User: How does a nanobody grip a site where acidic side chains and exposed backbone lie beside small hydrophobic patches? The target is a Zn-ribbon motif protein, possibly a single domain of it.

Target sequence: MKWKEMAKPNKKGPIKTIMIFCAKCRAPLYKYRKGGKGALVKCFVERIVEDHTNKQCECPNCQSTFARETLIRGTPAYKMIGGKVMAK

Starting nanobody: QWQLVESGGGLVQAGGSLRLSCTASGFVDNVHFSGWYRQTAGNEREWVAFIFSSGNTYYADSVKGRFTISRDNAKNTVYLQMNSLKPEDTAVYYCATLARKRGIINFYWGQGTPVTVSS

Folding the sequences together gives this model.
């Protein structure tokens, strides 16, 4: 089935795929399609391409909570907790 | 093949109630969230209600207090209880699920179930 966008980002800017890691133990968390430059403050759930977590918003290795569920203008997202994740 | 099947739509008088069901068939590892959207003719789909895997729920202002989303994990089914229906609730209702299968996240839509609320 073809993936269909539910939320509309502000524009169809370039999509860059990044890896998001736990800042404490460096375990991979998400492979994510980031639509802009700037710091990673949130992940729209629909843009997560790979999910390496076991329980949502918790690191699979050290169980640190790295994000909180939220809704941004009708779009499900994980809001990153400052200092808990690293992006590359 | 993985798919969502909606049911429970129909014709109802204003002030009445309907319960929509959305049953997933197939295997997925983990559900990030499930939700309901609706669409009226000539307009974009608008979100109605979401439920996350944690059980947290969110509602659009236009339905808050009247609609309740819930989930039965044993049946792989998400429900939308719609009470105190108004003519402006008339729409095609779509369920949606964002779920992981083998580490890959896919977004799934149902085919829609029409709801008509008459005055």
């Amino acid at each position: 089935m073809k993936w269909k966008e539910m939320a509309k980002p502000n524009k169809k800017g370039p999509i860059k795929t990044i890896m998001i890691f736990c800042a404490k133990c460096r375990a991979p968390l998400y492979k994510y399609r980031k639509g802009g430059k700037g710091a990673l403050v949130k992940c729209f759930v629909e843009r997560i391409v790979e999910d390496h977590t076991n329980k949502q918003c918790e690191c699979p290795n050290c169980q640190s909570t790295f994000a909180r569920e939220t809704l941004i203008r009708g779009t499900p997202a994980y809001k990153m907790i400052g200092g808990k994740v690293m992006a590359k | 093949q993985w798919q969502l099947v909606e049911s429970g739509g129909g014709l109802v008088q204003a002030g009445g109630s309907l319960r929509l069901s959305c049953t997933a068939s197939g295997f997925v590892d983990n559900v990030h969230f499930s939700g309901w959207y609706r669409q009226t003719a000539g307009n974009e789909r608008e979100w109605v209600a979401f439920i996350f895997s944690s059980g947290n729920t969110y509602y659009a202002d236009s339905v808050k207090g009247r609609f309740t989303i819930s989930r039965d994990n044993a049946k792989n089914t998400v429900y939308l209880q719609m009470n105190s229906l108004k003519p402006e609730d008339t729409a095609v209702y779509y369920c949606a699920t964002l779920a992981r299968k083998r580490g890959i996240i896919n977004f799934y839509w149902g085919q829609g179930t029409p709801v008509t609320v008459s005055s």

Reply: It has to cover nonpolar surface while finding partners for the polar groups it shields from water. The structures and outcomes here are all computed predictions of the interface, not measurements. Numbering is sequential along each chain, with no antibody scheme. Each design is compared with the reference, the best one so far.

User: What does F33Y do in CDR1, where Phe33 rests against the target's Val45 and Pro76?

Reply: Predicted binding is about the same, so the start remains the reference. Tyr33 touches the same residues, and its hydroxyl has no evident partner.

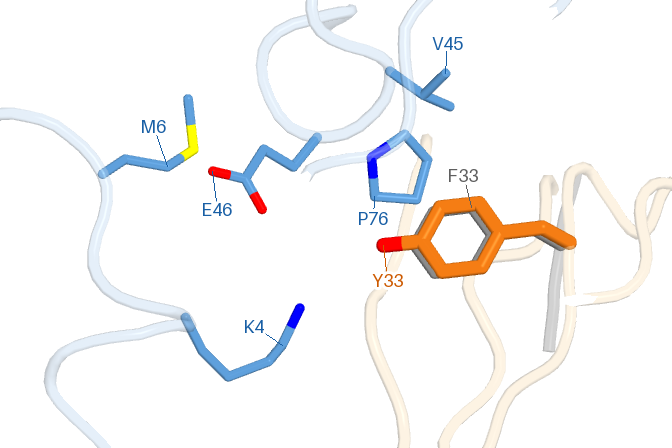
F33Y near target Val45 and Pro76, with the old side chain gray, the new one orange and target residues blue. The close-ups each come from a single predicted structure, whose polar contacts are dashed; a bond that most other predictions lack is treated as absent in the text.

User: What about N30R, N56T and I105V together? Asn30 in CDR1 grazes target Asn54 and Gln56, and Asn56 in CDR2 hydrogen-bonds to target Glu69. Ile105 in CDR3 touches target Ile48 and Asp51 and pairs its backbone with that of Val49.

Reply: This design outperforms the start in silico and becomes the reference. Arg30 forms a salt bridge with target Asp51, hydrogen-bonds to Thr53 and the Asn54 backbone, and leans on Lys55. Thr56 only brushes target Glu69. Val105 keeps the backbone pairing and fits against target Ile48, Val49 and Glu50. The binder's Ser53 and Ile104 also reach target Gln56 and Glu50, respectively. No single mutation can take the credit.

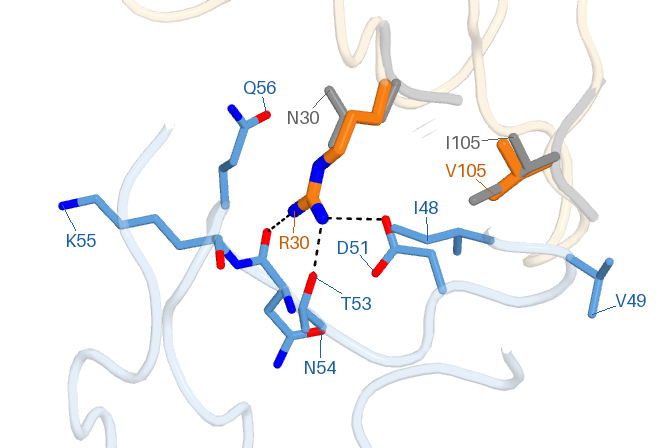
I105V and N30R with target Ile48, Val49, Asp51 and Thr53.

User: And R30Y, which replaces that salt-bridging arginine?

Reply: The prediction hardly changes, and Arg30 stays. Tyr30 lies against target Gln56 and bonds to its backbone, while the binder's Thr56 gains a hydrogen bond to target Glu69. These contacts may offset the lost salt bridge.

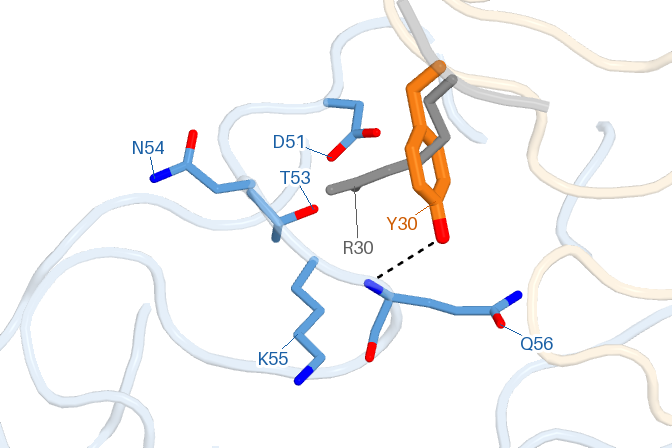
R30Y near target Asp51 and Gln56.

User: Suppose R30Q comes with F52L and S54H. In CDR2, Phe52 touches target Glu69, Thr70, Pro76 and Tyr78, and the binder's Ser54 hydrogen-bonds to that glutamate.

Reply: Predicted binding is far weaker, with no reliable pose from which to read contacts. Leucine may be unable to cover what the Phe52 ring covers, but its effect is not isolated.

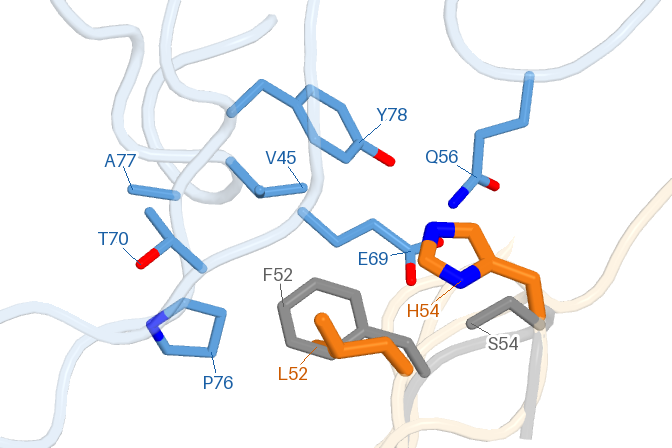
F52L and S54H laid onto the reference pose, near target Glu69, Pro76 and Tyr78.

User: How do F50S, Y58R and G103Y fare? In CDR2, Phe50 covers target Leu71, Gly74 and Pro76, while Tyr58 lies on target Thr70 and Leu71. Gly103 in CDR3 bonds backbone to backbone with target Asp51.

Reply: They come out behind in the prediction, and the binding geometry is uncertain. Losing the rings around target Leu71 is a plausible cause, though replacing a flexible glycine could also matter.

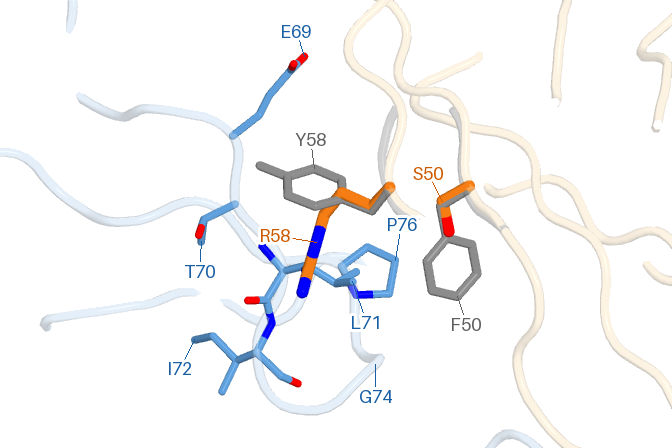
Y58R and F50S laid onto the reference pose, near target Thr70, Leu71 and Pro76.

User: What does T56Y do, given that Thr56 only brushes target Glu69?

Reply: It is predicted to be very harmful. No dependable pose emerges, so contacts cannot explain it. Since asparagine and threonine both fit here, a bulky ring may lack room.

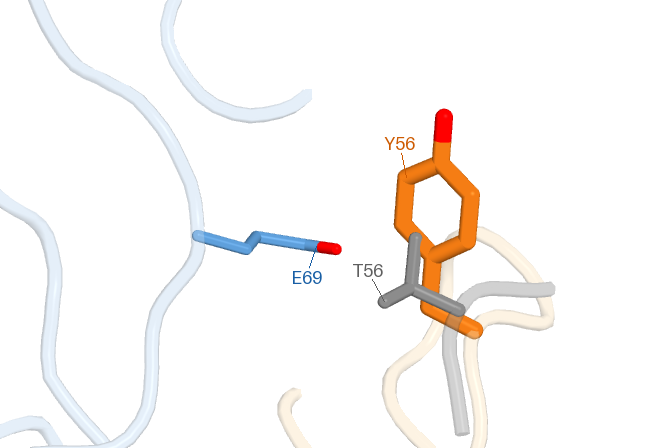
T56Y beside target Glu69.

User: And F50S alone, taking the ring off target Leu71, Gly74 and Pro76?

Reply: It underperforms in silico, and the nanobody's placement is unclear. A small, polar serine probably covers this nonpolar patch poorly.

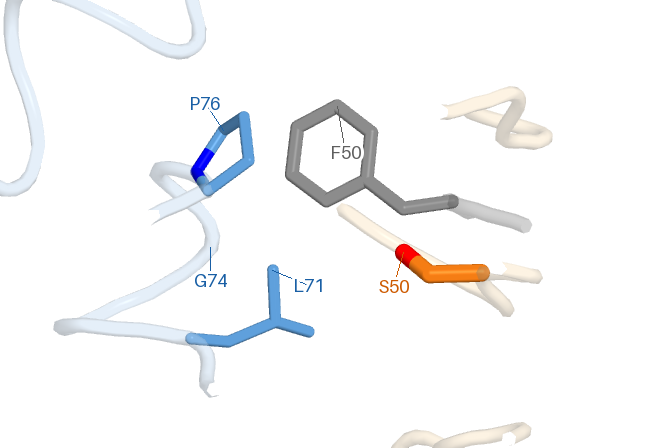
F50S with target Leu71, Gly74 and Pro76.

User: What happens with Y58L, where the tyrosine lies on target Thr70 and Leu71?

Reply: Predicted binding is much weaker, without a trustworthy pose. Hydrophobic character alone seems insufficient, perhaps because branched leucine cannot mimic a flat ring.

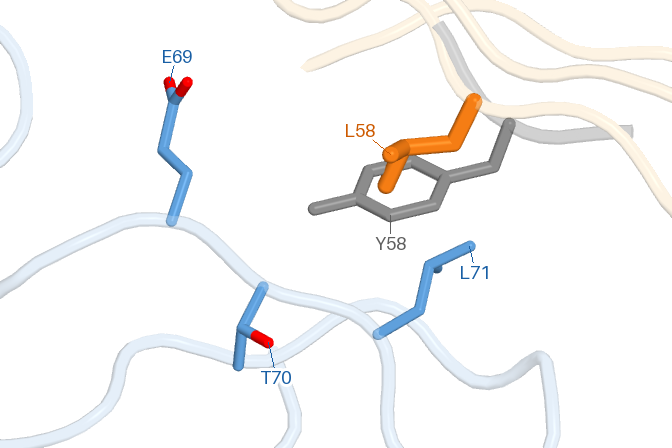
Y58L near target Thr70 and Leu71.

User: And Y58A, trimming the same tyrosine to a methyl group?

Reply: That design also comes out behind in the prediction, though by less, and its pose is again uncertain. The penalty evidently does not simply track lost volume, which suggests that shape matters.

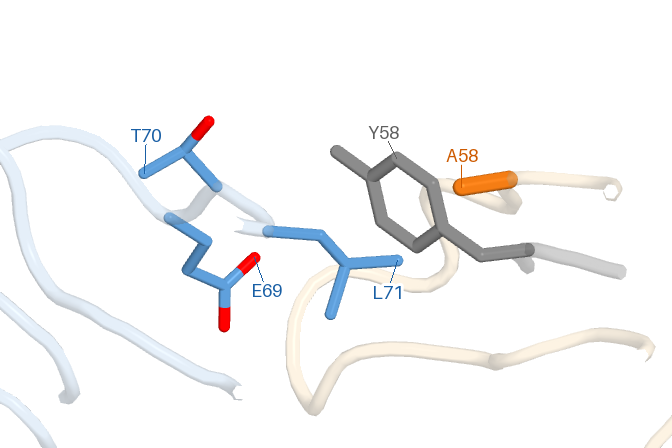
Y58A near target Thr70 and Leu71.

User: Consider R30D, F50T and S54G. The old side chains meet target Asp51, the Leu71 patch and Glu69, respectively.

Reply: Together they are predicted to be harmless but offer no gain, so the reference stands. Asp30 skims target Asn54 and Gln56, and Thr50 skims target Leu71 and Pro76. The binder's Gly54 backbone and Thr56 both hydrogen-bond to target Glu69. The Arg30 salt bridge appears dispensable. Threonine's methyl may preserve some cover that serine lacks, although the other mutations could be compensating.

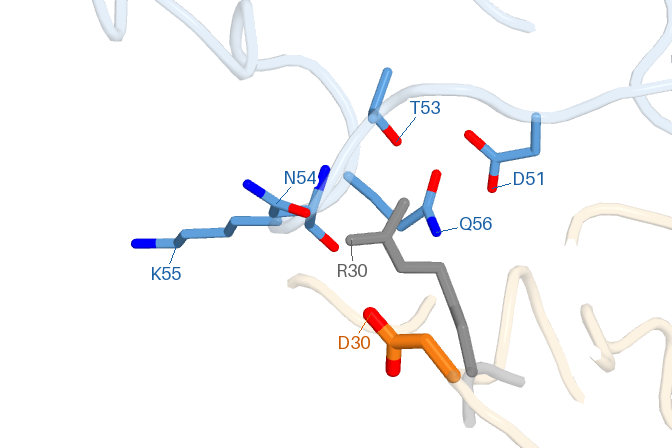
R30D near target Asp51, Asn54 and Gln56.

User: What about F107K in CDR3, where Phe107 sits against target Glu46?

Reply: Predicted binding is stronger, and this design becomes the reference. Lys107 forms a salt bridge with that glutamate. A flexible, positive side chain likely suits a carboxylate better than a nonpolar ring does.

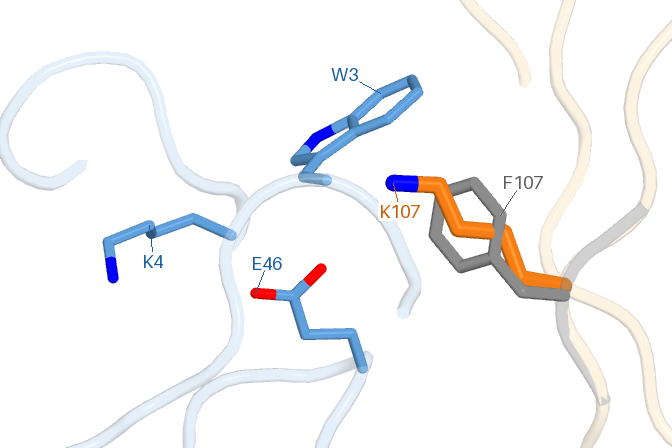
F107K with target Trp3, Lys4 and Glu46.

User: How does F33Y behave on this reference, with Phe33 still on target Val45 and Pro76?

Reply: It comes out far ahead in the prediction and is carried forward. Tyr33 keeps the same partners. Elsewhere, the binder's Val105 gains packing against target Asp51, its His32 loses that packing, and its Arg30 loses the bond to the target Asn54 backbone. These shifts do not clearly explain so large a gain. The same mutation is neutral in the starting nanobody, so its value seems to depend on the surrounding sequence.

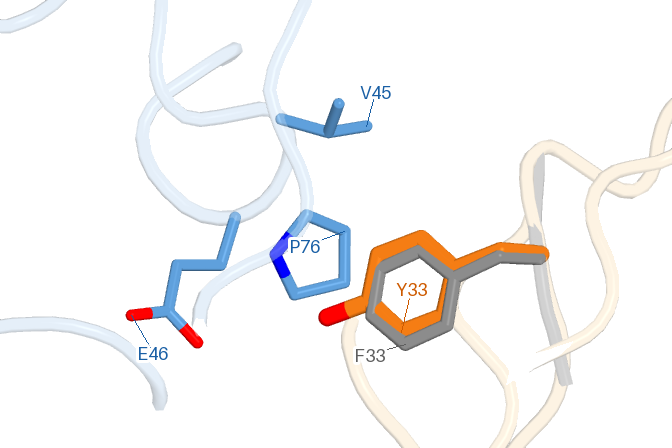
F33Y with target Val45, Glu46 and Pro76.

User: What does S54N do to the serine that bonds to target Glu69?

Reply: The design ties with the reference in silico, so serine stays. The new asparagine keeps that bond, touches target Gln56 and bonds to it through its own backbone. Extra polar contacts may only repay the cost of shedding water.

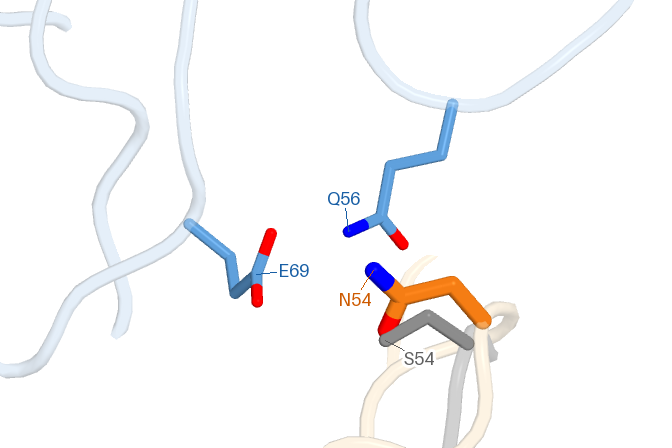
S54N with target Gln56 and Glu69.

User: And F50V, at the ring covering target Leu71, Gly74 and Pro76?

Reply: Predicted binding is essentially unchanged, and Phe50 is retained. Val50 loses target Gly74 but still meets Leu71 and Pro76. A modest nonpolar side chain appears to be enough.

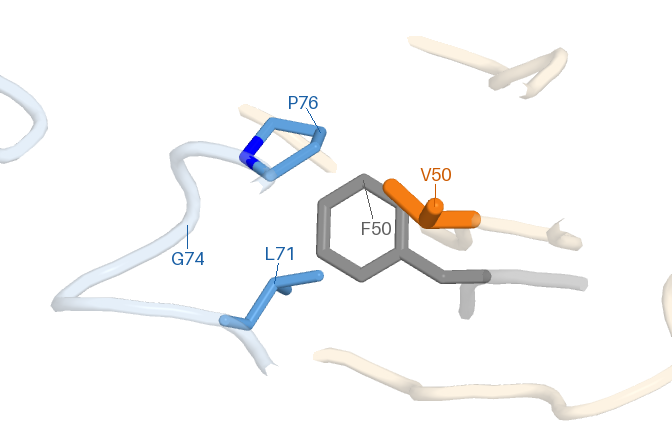
F50V with target Leu71, Gly74 and Pro76.

User: In CDR3, what about G103K, V105R and N106Y? Gly103 and Val105 pair with the backbone of target Asp51 and Val49, and the valine also packs against those residues and Ile48. The binder's Asn106 has no consistent partner.

Reply: This design underperforms badly in silico. Lys103 keeps its backbone bond and touches target His52, while Tyr106 finds no lasting contact. Arg105 bonds to the backbone of target Glu46 and Ile48, but the pairing with Val49 disappears. That loss may be the main cost, though the mutations are not separated.

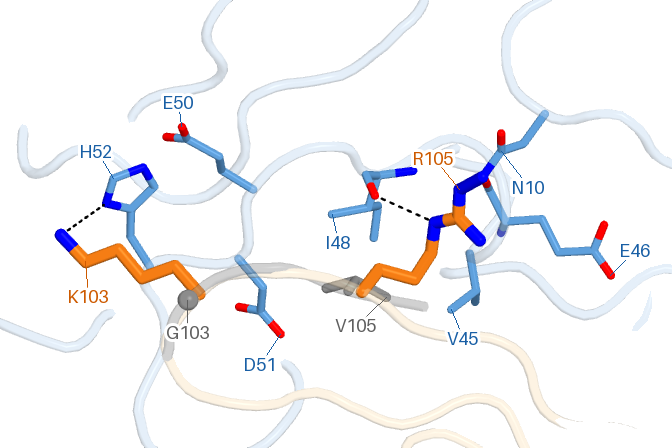
V105R and G103K with target Glu46, Ile48, Asp51 and His52.

User: How about F50Y, F52I and N106H? Both phenylalanines touch target Pro76 and its surroundings, while the asparagine is unengaged.

Reply: Predicted binding is far weaker, and the pose shifts. Tyr50 keeps its packing and adds a bond to the target Gly74 backbone, but Ile52 retains only target Glu69. The binder's Tyr58 also slips off target Thr70. Reduced coverage at binder position 52 is a likely contributor.

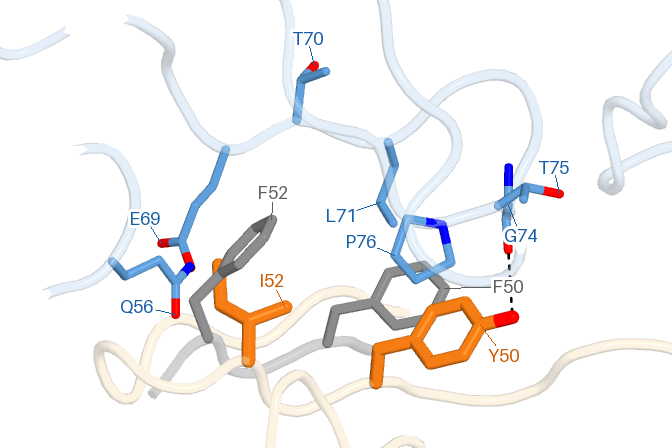
F50Y and F52I with target Glu69, Leu71, Gly74 and Pro76.

User: What does Y33E do where the tyrosine meets target Val45 and Pro76?

Reply: It is predicted to be very harmful. Glu33 scarcely reaches either residue. It probably sacrifices nonpolar packing while bringing a negative charge near target Glu46.

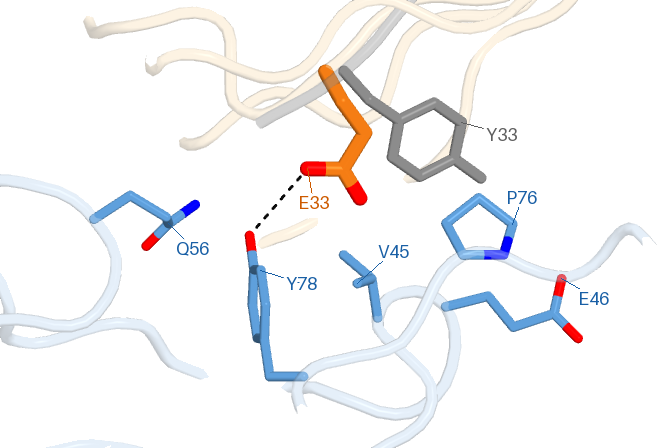
Y33E near target Val45, Glu46 and Pro76.

User: Take F52Q, Y58H and R100N. The rings cover the area around target Thr70. Arg100 in CDR3 forms a salt bridge with target Asp51 and bonds to the backbone there and at Thr53.

Reply: The combination falls far behind in the prediction and yields no credible pose. It alters aromatic packing and removes a charge pair at once, so the blame cannot be divided.

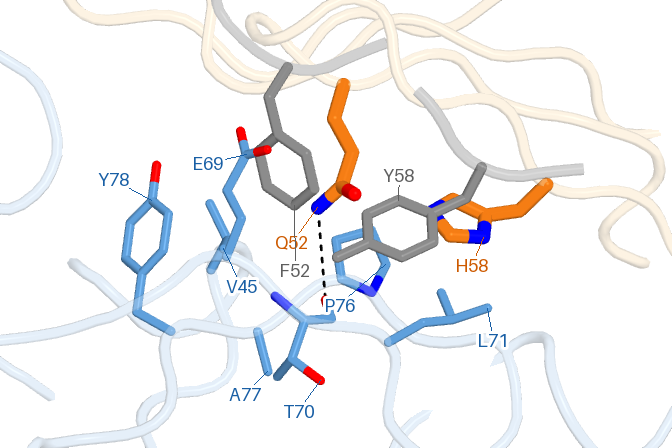
F52Q and Y58H near target Thr70, Leu71, Pro76 and Tyr78.

User: And Y58R alone, replacing the ring on target Thr70 and Leu71?

Reply: Predicted binding is much weaker. Arg58 keeps target Leu71 but loses Thr70, and the binder's Phe52 loses target Tyr78. As with leucine and alanine, the missing flat ring is the likely problem.

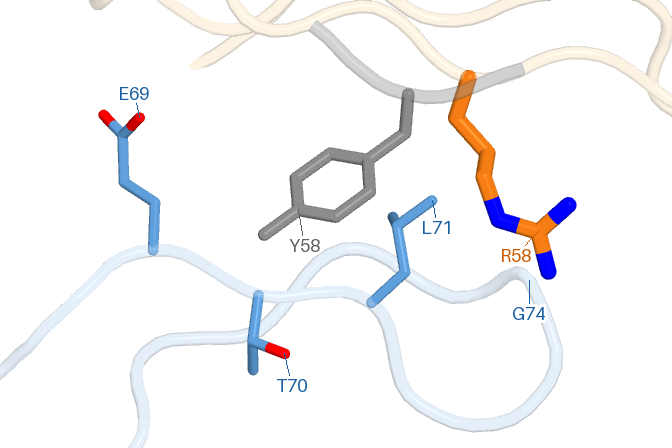
Y58R with target Glu69, Thr70 and Leu71.

User: Which design is best overall?

Reply: The one carrying N30R, F33Y, N56T, I105V and F107K. Its predicted binding is far stronger than that of the start, and its interface is modelled with confidence.

Its sequence: QWQLVESGGGLVQAGGSLRLSCTASGFVDRVHYSGWYRQTAGNEREWVAFIFSSGTTYYADSVKGRFTISRDNAKNTVYLQMNSLKPEDTAVYYCATLARKRGIVNKYWGQGTPVTVSS

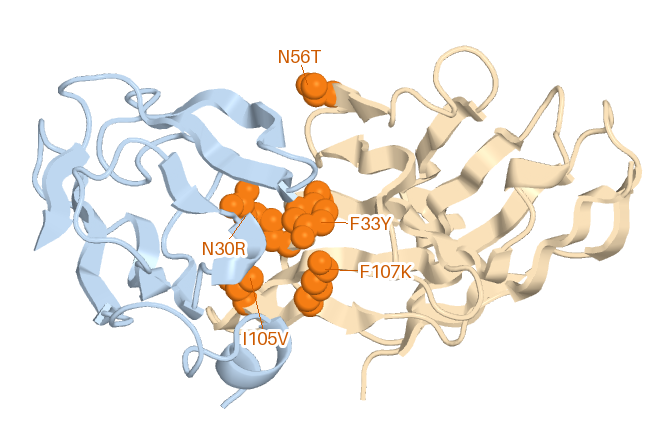
The whole complex, with the target pale blue, the binder pale orange and side chains that differ from the start as orange spheres.

User: What does this target want from a binder?

Reply: The predictions favor rings over its nonpolar patches: Tyr33 on target Val45 and Pro76, Tyr58 on target Thr70 and Leu71, and probably Phe52 on target Pro76 and Tyr78, though that evidence comes only from combined mutations. Binder position 50 needs only moderate nonpolar cover, from phenylalanine or valine.

At the acidic residues, they favor Lys107 opposite target Glu46. The best design also keeps Arg100 on target Asp51, and pairs Gly103 and a compact Val105 with the target's backbone. Binder positions 30 and 54 are more forgiving.

The predictions argue against glutamate at binder position 33, serine at 50, tyrosine at 56, any of the tested replacements for Tyr58 and, less certainly, arginine at 105.